# Antibody variants against a loop surface of NirD

This site on NirD, the small subunit of an actinomycete nitrite reductase, posed a mixed chemical problem. Built mostly from loops, it presented exposed backbone, a leucine patch, an acidic stretch and an arginine, all to be matched by one antibody Fv. The structures and binding outcomes described here were computed, and none was measured experimentally.

Target: MTVELQVAEGWLTVCELSALVPGRGVAALLPDGSQAAVFVDRKGRAYAIGNQDPFTGAHVLSRGLVGSAAGRAFVASPLLKQRFDLESGRCLDDDEVAVRTFPVRTAATSA

Starting Fv: VH: QVQLQQWGAGLLKPSETLSLTCAVYGGRFSSRQLSWIRQPPGKGLEWIGEILSRGLKRYNPSLKSRVTMSVDTSKNQFSLKVSSVTAADTAVYFCARWRWASSDSNVWGKGTTVTVSS VL: QSVLTQPPSASGTPGQRVSISCSGSSSDFERMGVWWYQQLPGTAPKLLIFNNNQRPSGVPDRFSGSKSGTSASLAISGLRSEDEADYYCAAFDISELANVFGTGTKVTVL

H: and L: mark heavy- and light-chain residues, numbered sequentially along each chain; target residues carry no prefix. Each variant was compared with the parent sequence, the best design up to that point, and replaced it only where stated.

## H:R58M

H:R58M, in CDR-H2, was predicted to be neutral. Methionine lay against Leu80 as arginine had, suggesting that this contact did not need the charge. Elsewhere, H:Ala101 lost its packing with Pro54.

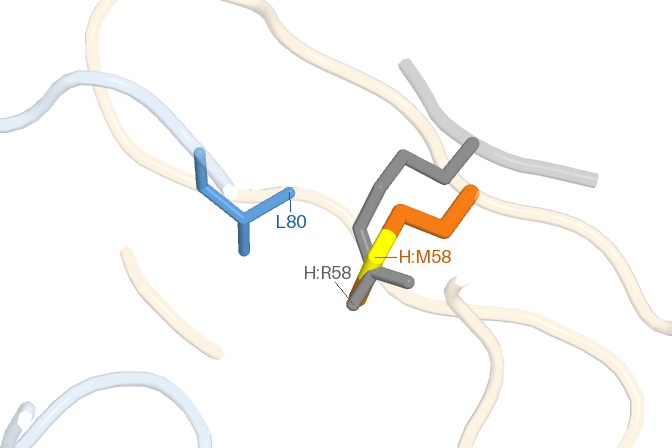
H:R58M beside Leu80, with the old side chain gray, the new one orange and the target blue. Throughout, dashed lines are the polar contacts of just the one model drawn; the discussion ignores those that don't recur across predictions.

## L:N51H + L:I94L

With L:N51H + L:I94L, predicted affinity fell sharply. L:Asn51 in CDR-L2 had hydrogen-bonded to Gln52, and L:Ile94 in CDR-L3 had rested against Ala58 and Leu79. The variant could not be placed reliably on NirD, leaving it unclear whether the larger ring, the altered branching or both were responsible.

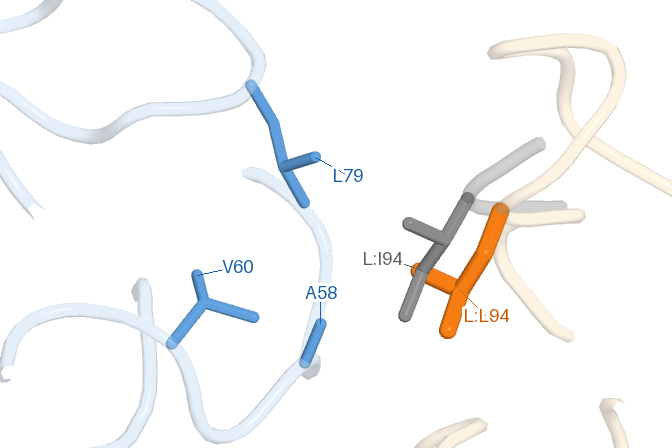
L:I94L with target residues Ala58, Val60 and Leu79.

## H:R58Y + L:R31T

H:R58Y + L:R31T ranked far worse. H:Arg58 had touched Leu80, while L:Arg31 in CDR-L1 had bonded to His59 through its backbone and lain against Arg63 despite their like charges. No dependable binding mode emerged, so neither change could be singled out.

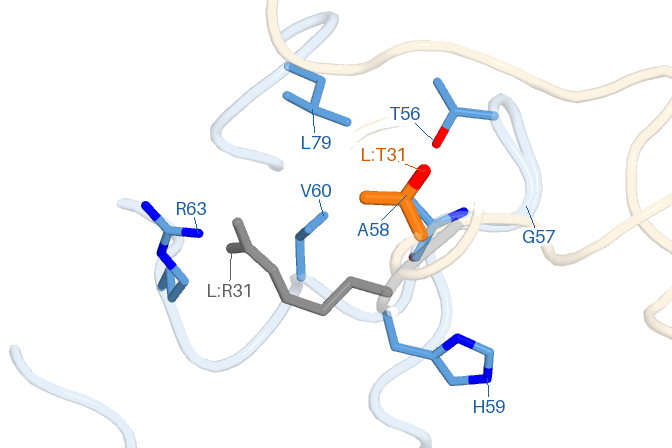
L:R31T superimposed on the parent pose, near target residues including His59 and Arg63.

## L:L97Y

L:L97Y, in CDR-L3, left predicted affinity essentially unchanged. Tyrosine kept the packing against Leu79 and added a hydrogen bond to its backbone, while H:Ala101 gained a backbone bond with Pro54. Such bonds may only have repaid the cost of displacing water.

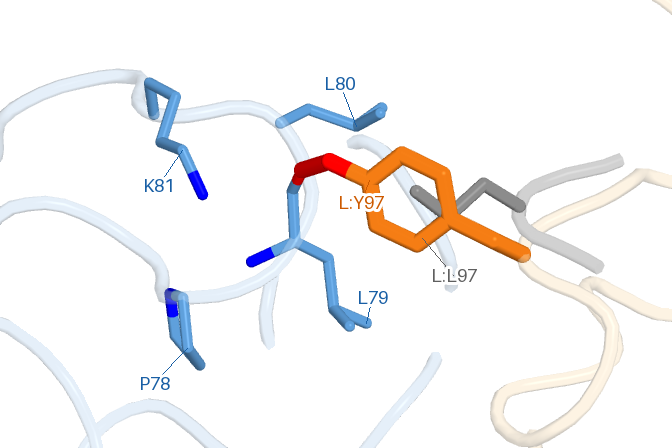
L:L97Y beside the target segment from Pro78 to Lys81.

## L:G33S

L:G33S, in CDR-L1, was computed to be favorable and entered the parent sequence. Glycine's backbone hydrogen bond with Gly57 gave way to serine packing against that residue. Because Gly57 has no side chain, it plausibly left room for a small one from the antibody.

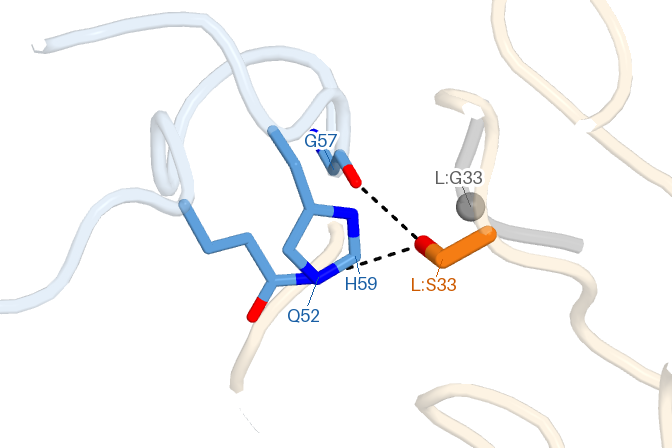
L:G33S with target residues Gln52, Gly57 and His59.

## H:S30R + H:Q33I

The CDR-H1 pair H:S30R + H:Q33I ranked level with the parent sequence. Arginine formed a salt bridge with Glu96, which serine had only grazed, and H:Ser31 gained contacts with Asp94 and Glu96. Isoleucine, however, gave up glutamine's hydrogen bond to the Phe55 backbone and most of its packing. The H:Arg28–Asp95 and H:Trp100–Pro54 links also disappeared, so gains and losses may have cancelled.

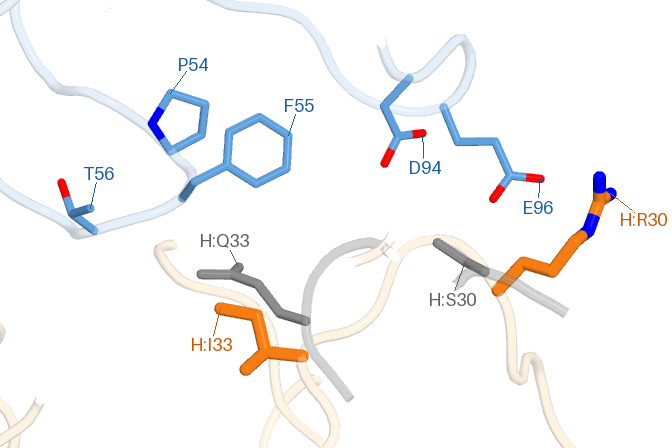
H:Q33I and H:S30R near target residues including Phe55, Asp94 and Glu96.

## H:S53A + L:R31Q

H:S53A + L:R31Q was predicted to be neutral. Glutamine preserved the backbone bonding to His59 and replaced the like-charge contact at Arg63 with a hydrogen bond, while H:Arg99 gained a salt bridge to Asp94. In CDR-H2, alanine largely lost serine's contact with Asp93, perhaps offsetting those gains.

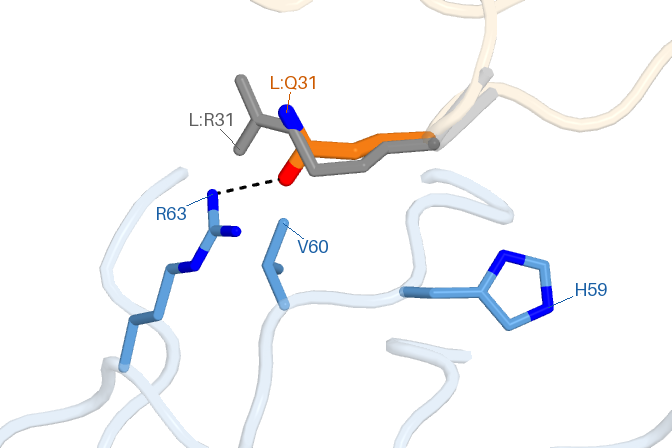
L:R31Q with target residues His59, Val60 and Arg63.

## H:R28S + H:R32Y

Predicted affinity held steady with H:R28S + H:R32Y. These CDR-H1 changes removed salt bridges from H:Arg28 to Asp95 and Glu96 and from H:Arg32 to Glu96, leaving little contact in their place. H:Trp100 also lost its backbone bond to Pro54. The contacts did not explain this tolerance.

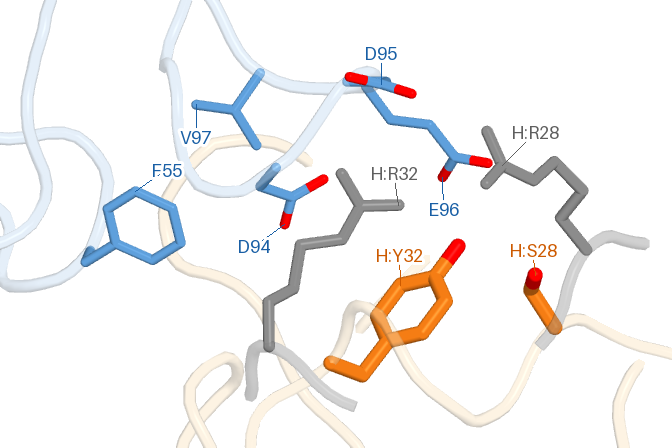
H:R28S and H:R32Y with target Phe55 and the stretch from Asp94 to Val97.

## H:L56I + L:L97W

H:L56I + L:L97W was computed to be unfavorable. In CDR-H2, isoleucine lost leucine's packing against Leu80. Tryptophan touched Leu79 and bonded to its backbone, much as the neutral tyrosine had, and H:Arg99 gained a bridge to Asp94. The lost Leu80 contact seemed the likelier cause, although tryptophan's bulk could not be excluded.

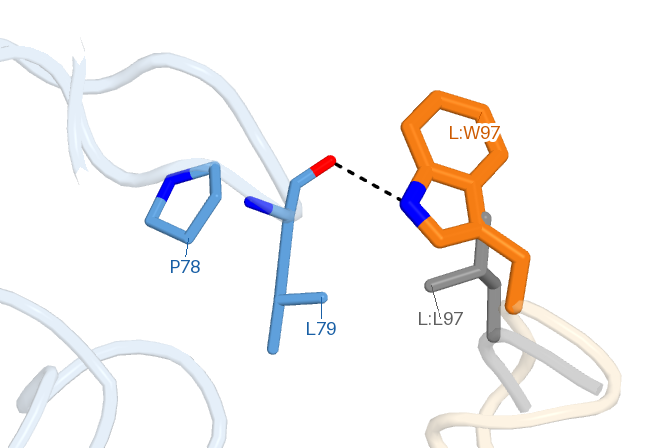
L:L97W beside target residues Pro78 and Leu79.

## H:R54K + H:R99I

Predicted affinity rose with H:R54K + H:R99I, and both changes were carried forward. In CDR-H2, lysine stayed against Asp93 and near Arg83 but lacked arginine's salt bridge to Asp93. In CDR-H3, isoleucine exchanged a bridge with Glu96 for packing against Pro54 and Val97. Covering that nonpolar surface may have outweighed the lost ion pairs, though neither change was tested alone.

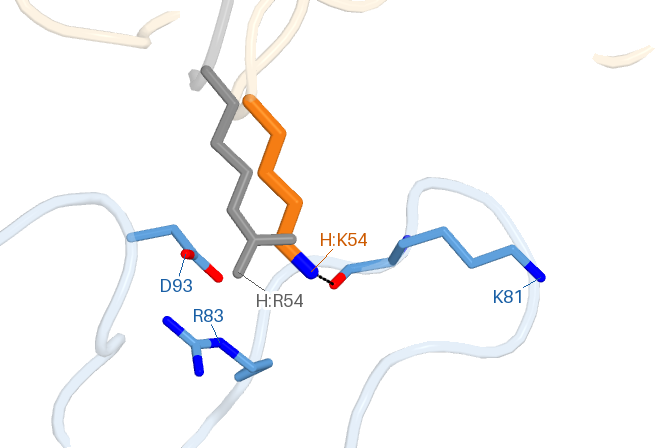
H:R54K with target residues Lys81, Arg83 and Asp93.

## H:R32Y

Made alone in the new parent sequence, H:R32Y ranked worse. Arginine had bridged Asp94 and Glu96, whereas tyrosine only brushed Asp94. The H:Arg28–Asp95 and H:Arg97–Glu96 bridges also went, although H:Ser31 gained contact with Glu96. The same change had been tolerated alongside H:R28S while H:Arg99 was present, so H:Arg32 may have mattered more once that charge was gone.

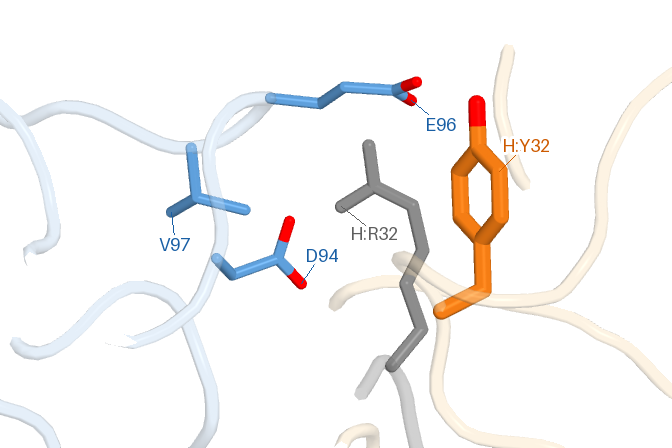
H:R32Y with target residues Asp94, Glu96 and Val97.

## L:F92M

L:F92M, in CDR-L3, was predicted to be deleterious. Phenylalanine had spanned Thr56, Leu79 and Leu80, but methionine reached only Thr56, and L:Ile94 lost contact with Ala58. A flexible chain apparently could not cover the leucine patch as the flat ring had.

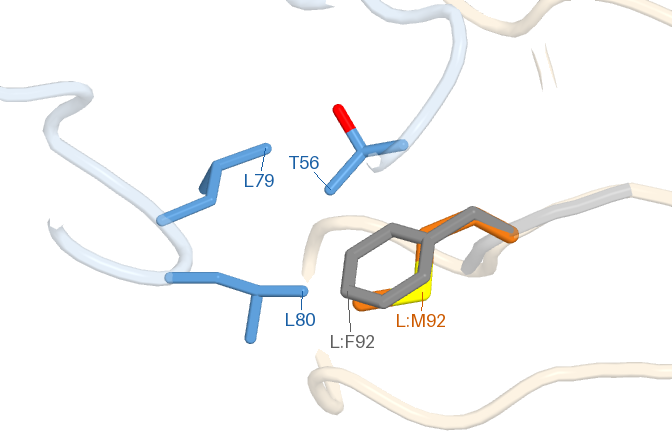
L:F92M with target residues Thr56, Leu79 and Leu80.

## H:W100D

H:W100D, in CDR-H3, was computed to be strongly unfavorable. Tryptophan had lain across Phe55, Thr56 and Gly57, with its backbone bonded to Pro54. The variant's placement was uncertain, but a small carboxylate would probably cover little of this loop and be costly to bury.

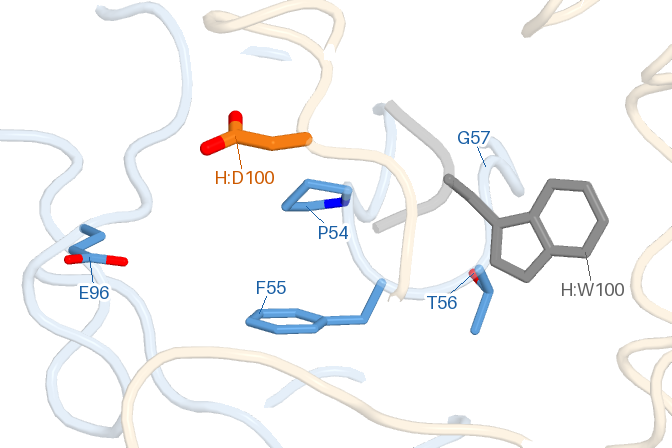
H:W100D superimposed on the parent pose, with target Pro54 through Gly57 and Glu96.

## L:R31Y + L:F92I

Predicted affinity fell steeply with L:R31Y + L:F92I. Tyrosine kept backbone bonding to His59 but no longer met Arg63. Isoleucine, like methionine, retained Thr56 and lost Leu79 and Leu80. H:Arg32 and H:Trp100 gained contacts, while H:Ala101 lost its backbone bond to Pro54. Uncovering the leucines probably contributed, but tyrosine's share remained unresolved.

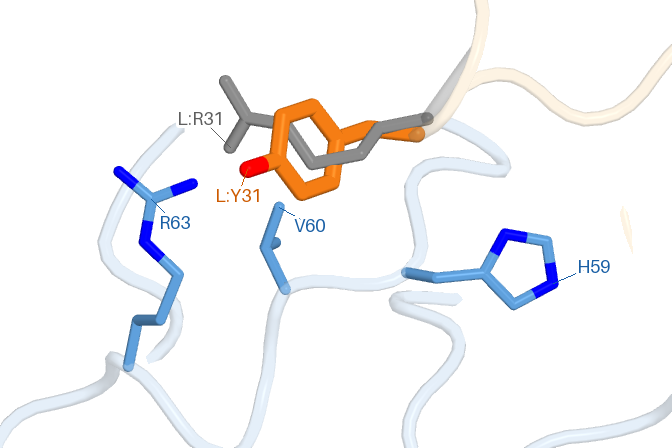
L:R31Y with target residues His59, Val60 and Arg63.

## L:F92W

L:F92W ranked worse. Tryptophan preserved phenylalanine's contacts with Thr56, Leu79 and Leu80, but L:Leu97 came away from Leu79. The larger ring may have crowded its neighbor, suggesting that shape mattered here as well as hydrophobicity.

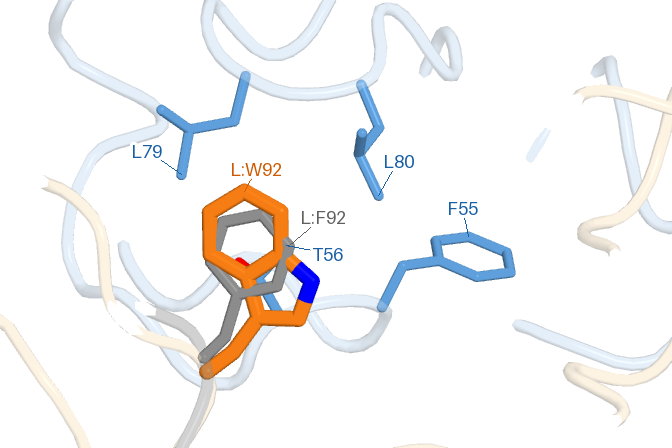
L:F92W with target residues Thr56, Leu79 and Leu80.

## L:R31D + L:N52D

L:R31D + L:N52D was predicted to be beneficial and became the parent sequence. L:Asp31 kept the backbone bond with His59 and turned the like-charge encounter with Arg63 into a salt bridge. Position 52 in CDR-L2 made no persistent contact before or after, and the H:Arg32–Asp94 and H:Arg97–Glu96 bridges were lost. The charge reversal was the most plausible explanation, but it was not isolated from a possible longer-range effect of L:Asp52.

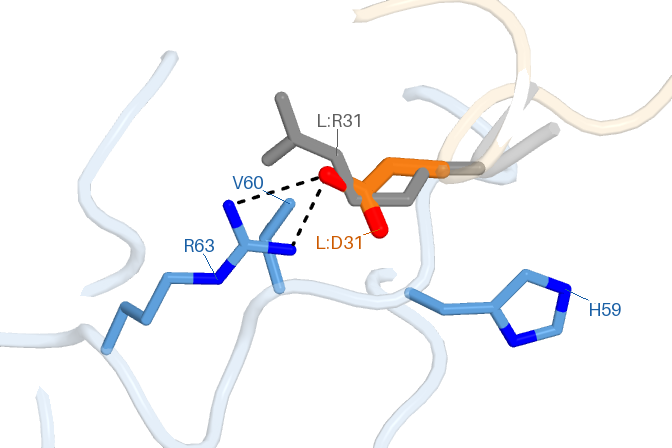
L:R31D with target residues His59, Val60 and Arg63.

## H:R28K

H:R28K was predicted to be neutral. Arginine had packed against Glu96 and formed a salt bridge with it, whereas lysine scarcely reached it. As with the earlier serine variant, this suggested that the bridge contributed little.

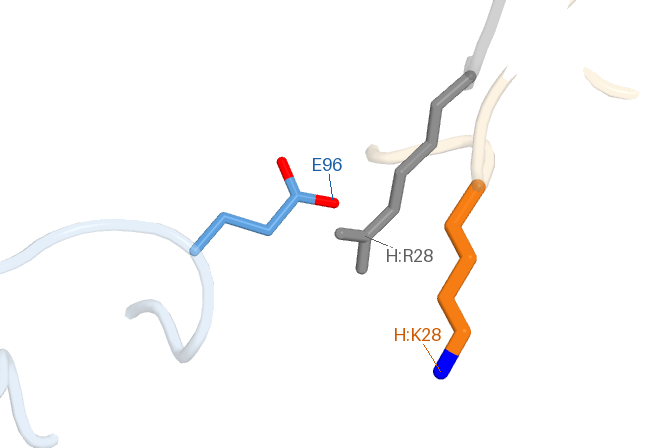
H:R28K beside target residue Glu96.

## The final design

The best design carried H:R54K + H:R99I + L:R31D + L:G33S + L:N52D. It ranked far better than the starting Fv, and its interface was predicted with moderate confidence.

Final Fv: VH: QVQLQQWGAGLLKPSETLSLTCAVYGGRFSSRQLSWIRQPPGKGLEWIGEILSKGLKRYNPSLKSRVTMSVDTSKNQFSLKVSSVTAADTAVYFCARWIWASSDSNVWGKGTTVTVSS VL: QSVLTQPPSASGTPGQRVSISCSGSSSDFEDMSVWWYQQLPGTAPKLLIFNDNQRPSGVPDRFSGSKSGTSASLAISGLRSEDEADYYCAAFDISELANVFGTGTKVTVL

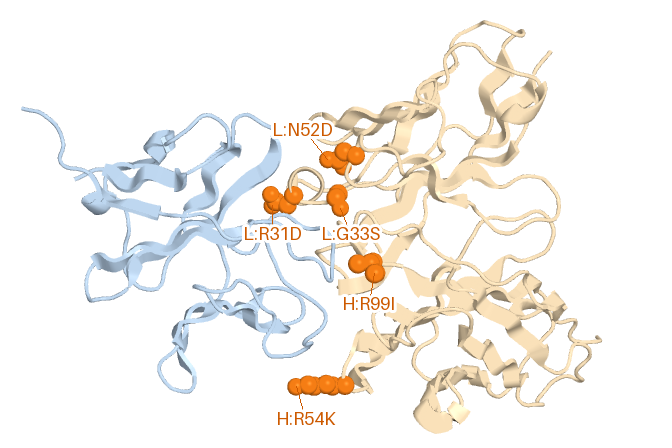
The final complex, with NirD pale blue, the Fv pale orange and side chains that differ from the start as orange spheres.

## What the predictions favored

The predictions favored well-fitted aromatics: H:Trp100 across Phe55 to Gly57, and L:Phe92 over Thr56, Leu79 and Leu80. L:Ile94, L:Leu97 and H:Arg58 added packing around the leucines, with tyrosine tolerated at L:97 and methionine at H:58. A small serine at L:33 was preferred to glycine against Gly57. H:Gln33, H:Ser53 and L:Asn51 supplied hydrogen bonds, although their individual worth was not established.

On the evidence of paired changes, the predictions also favored an acid at L:31 facing Arg63 and an aliphatic side chain at H:99 near Pro54 and Val97. Several salt bridges to the acidic stretch appeared dispensable, though H:Arg32 was preferred to tyrosine in the later background. The predictions argued against putting an acid at H:100, replacing L:Phe92 with a nonaromatic or larger side chain, and giving up packing against Leu79 and Leu80.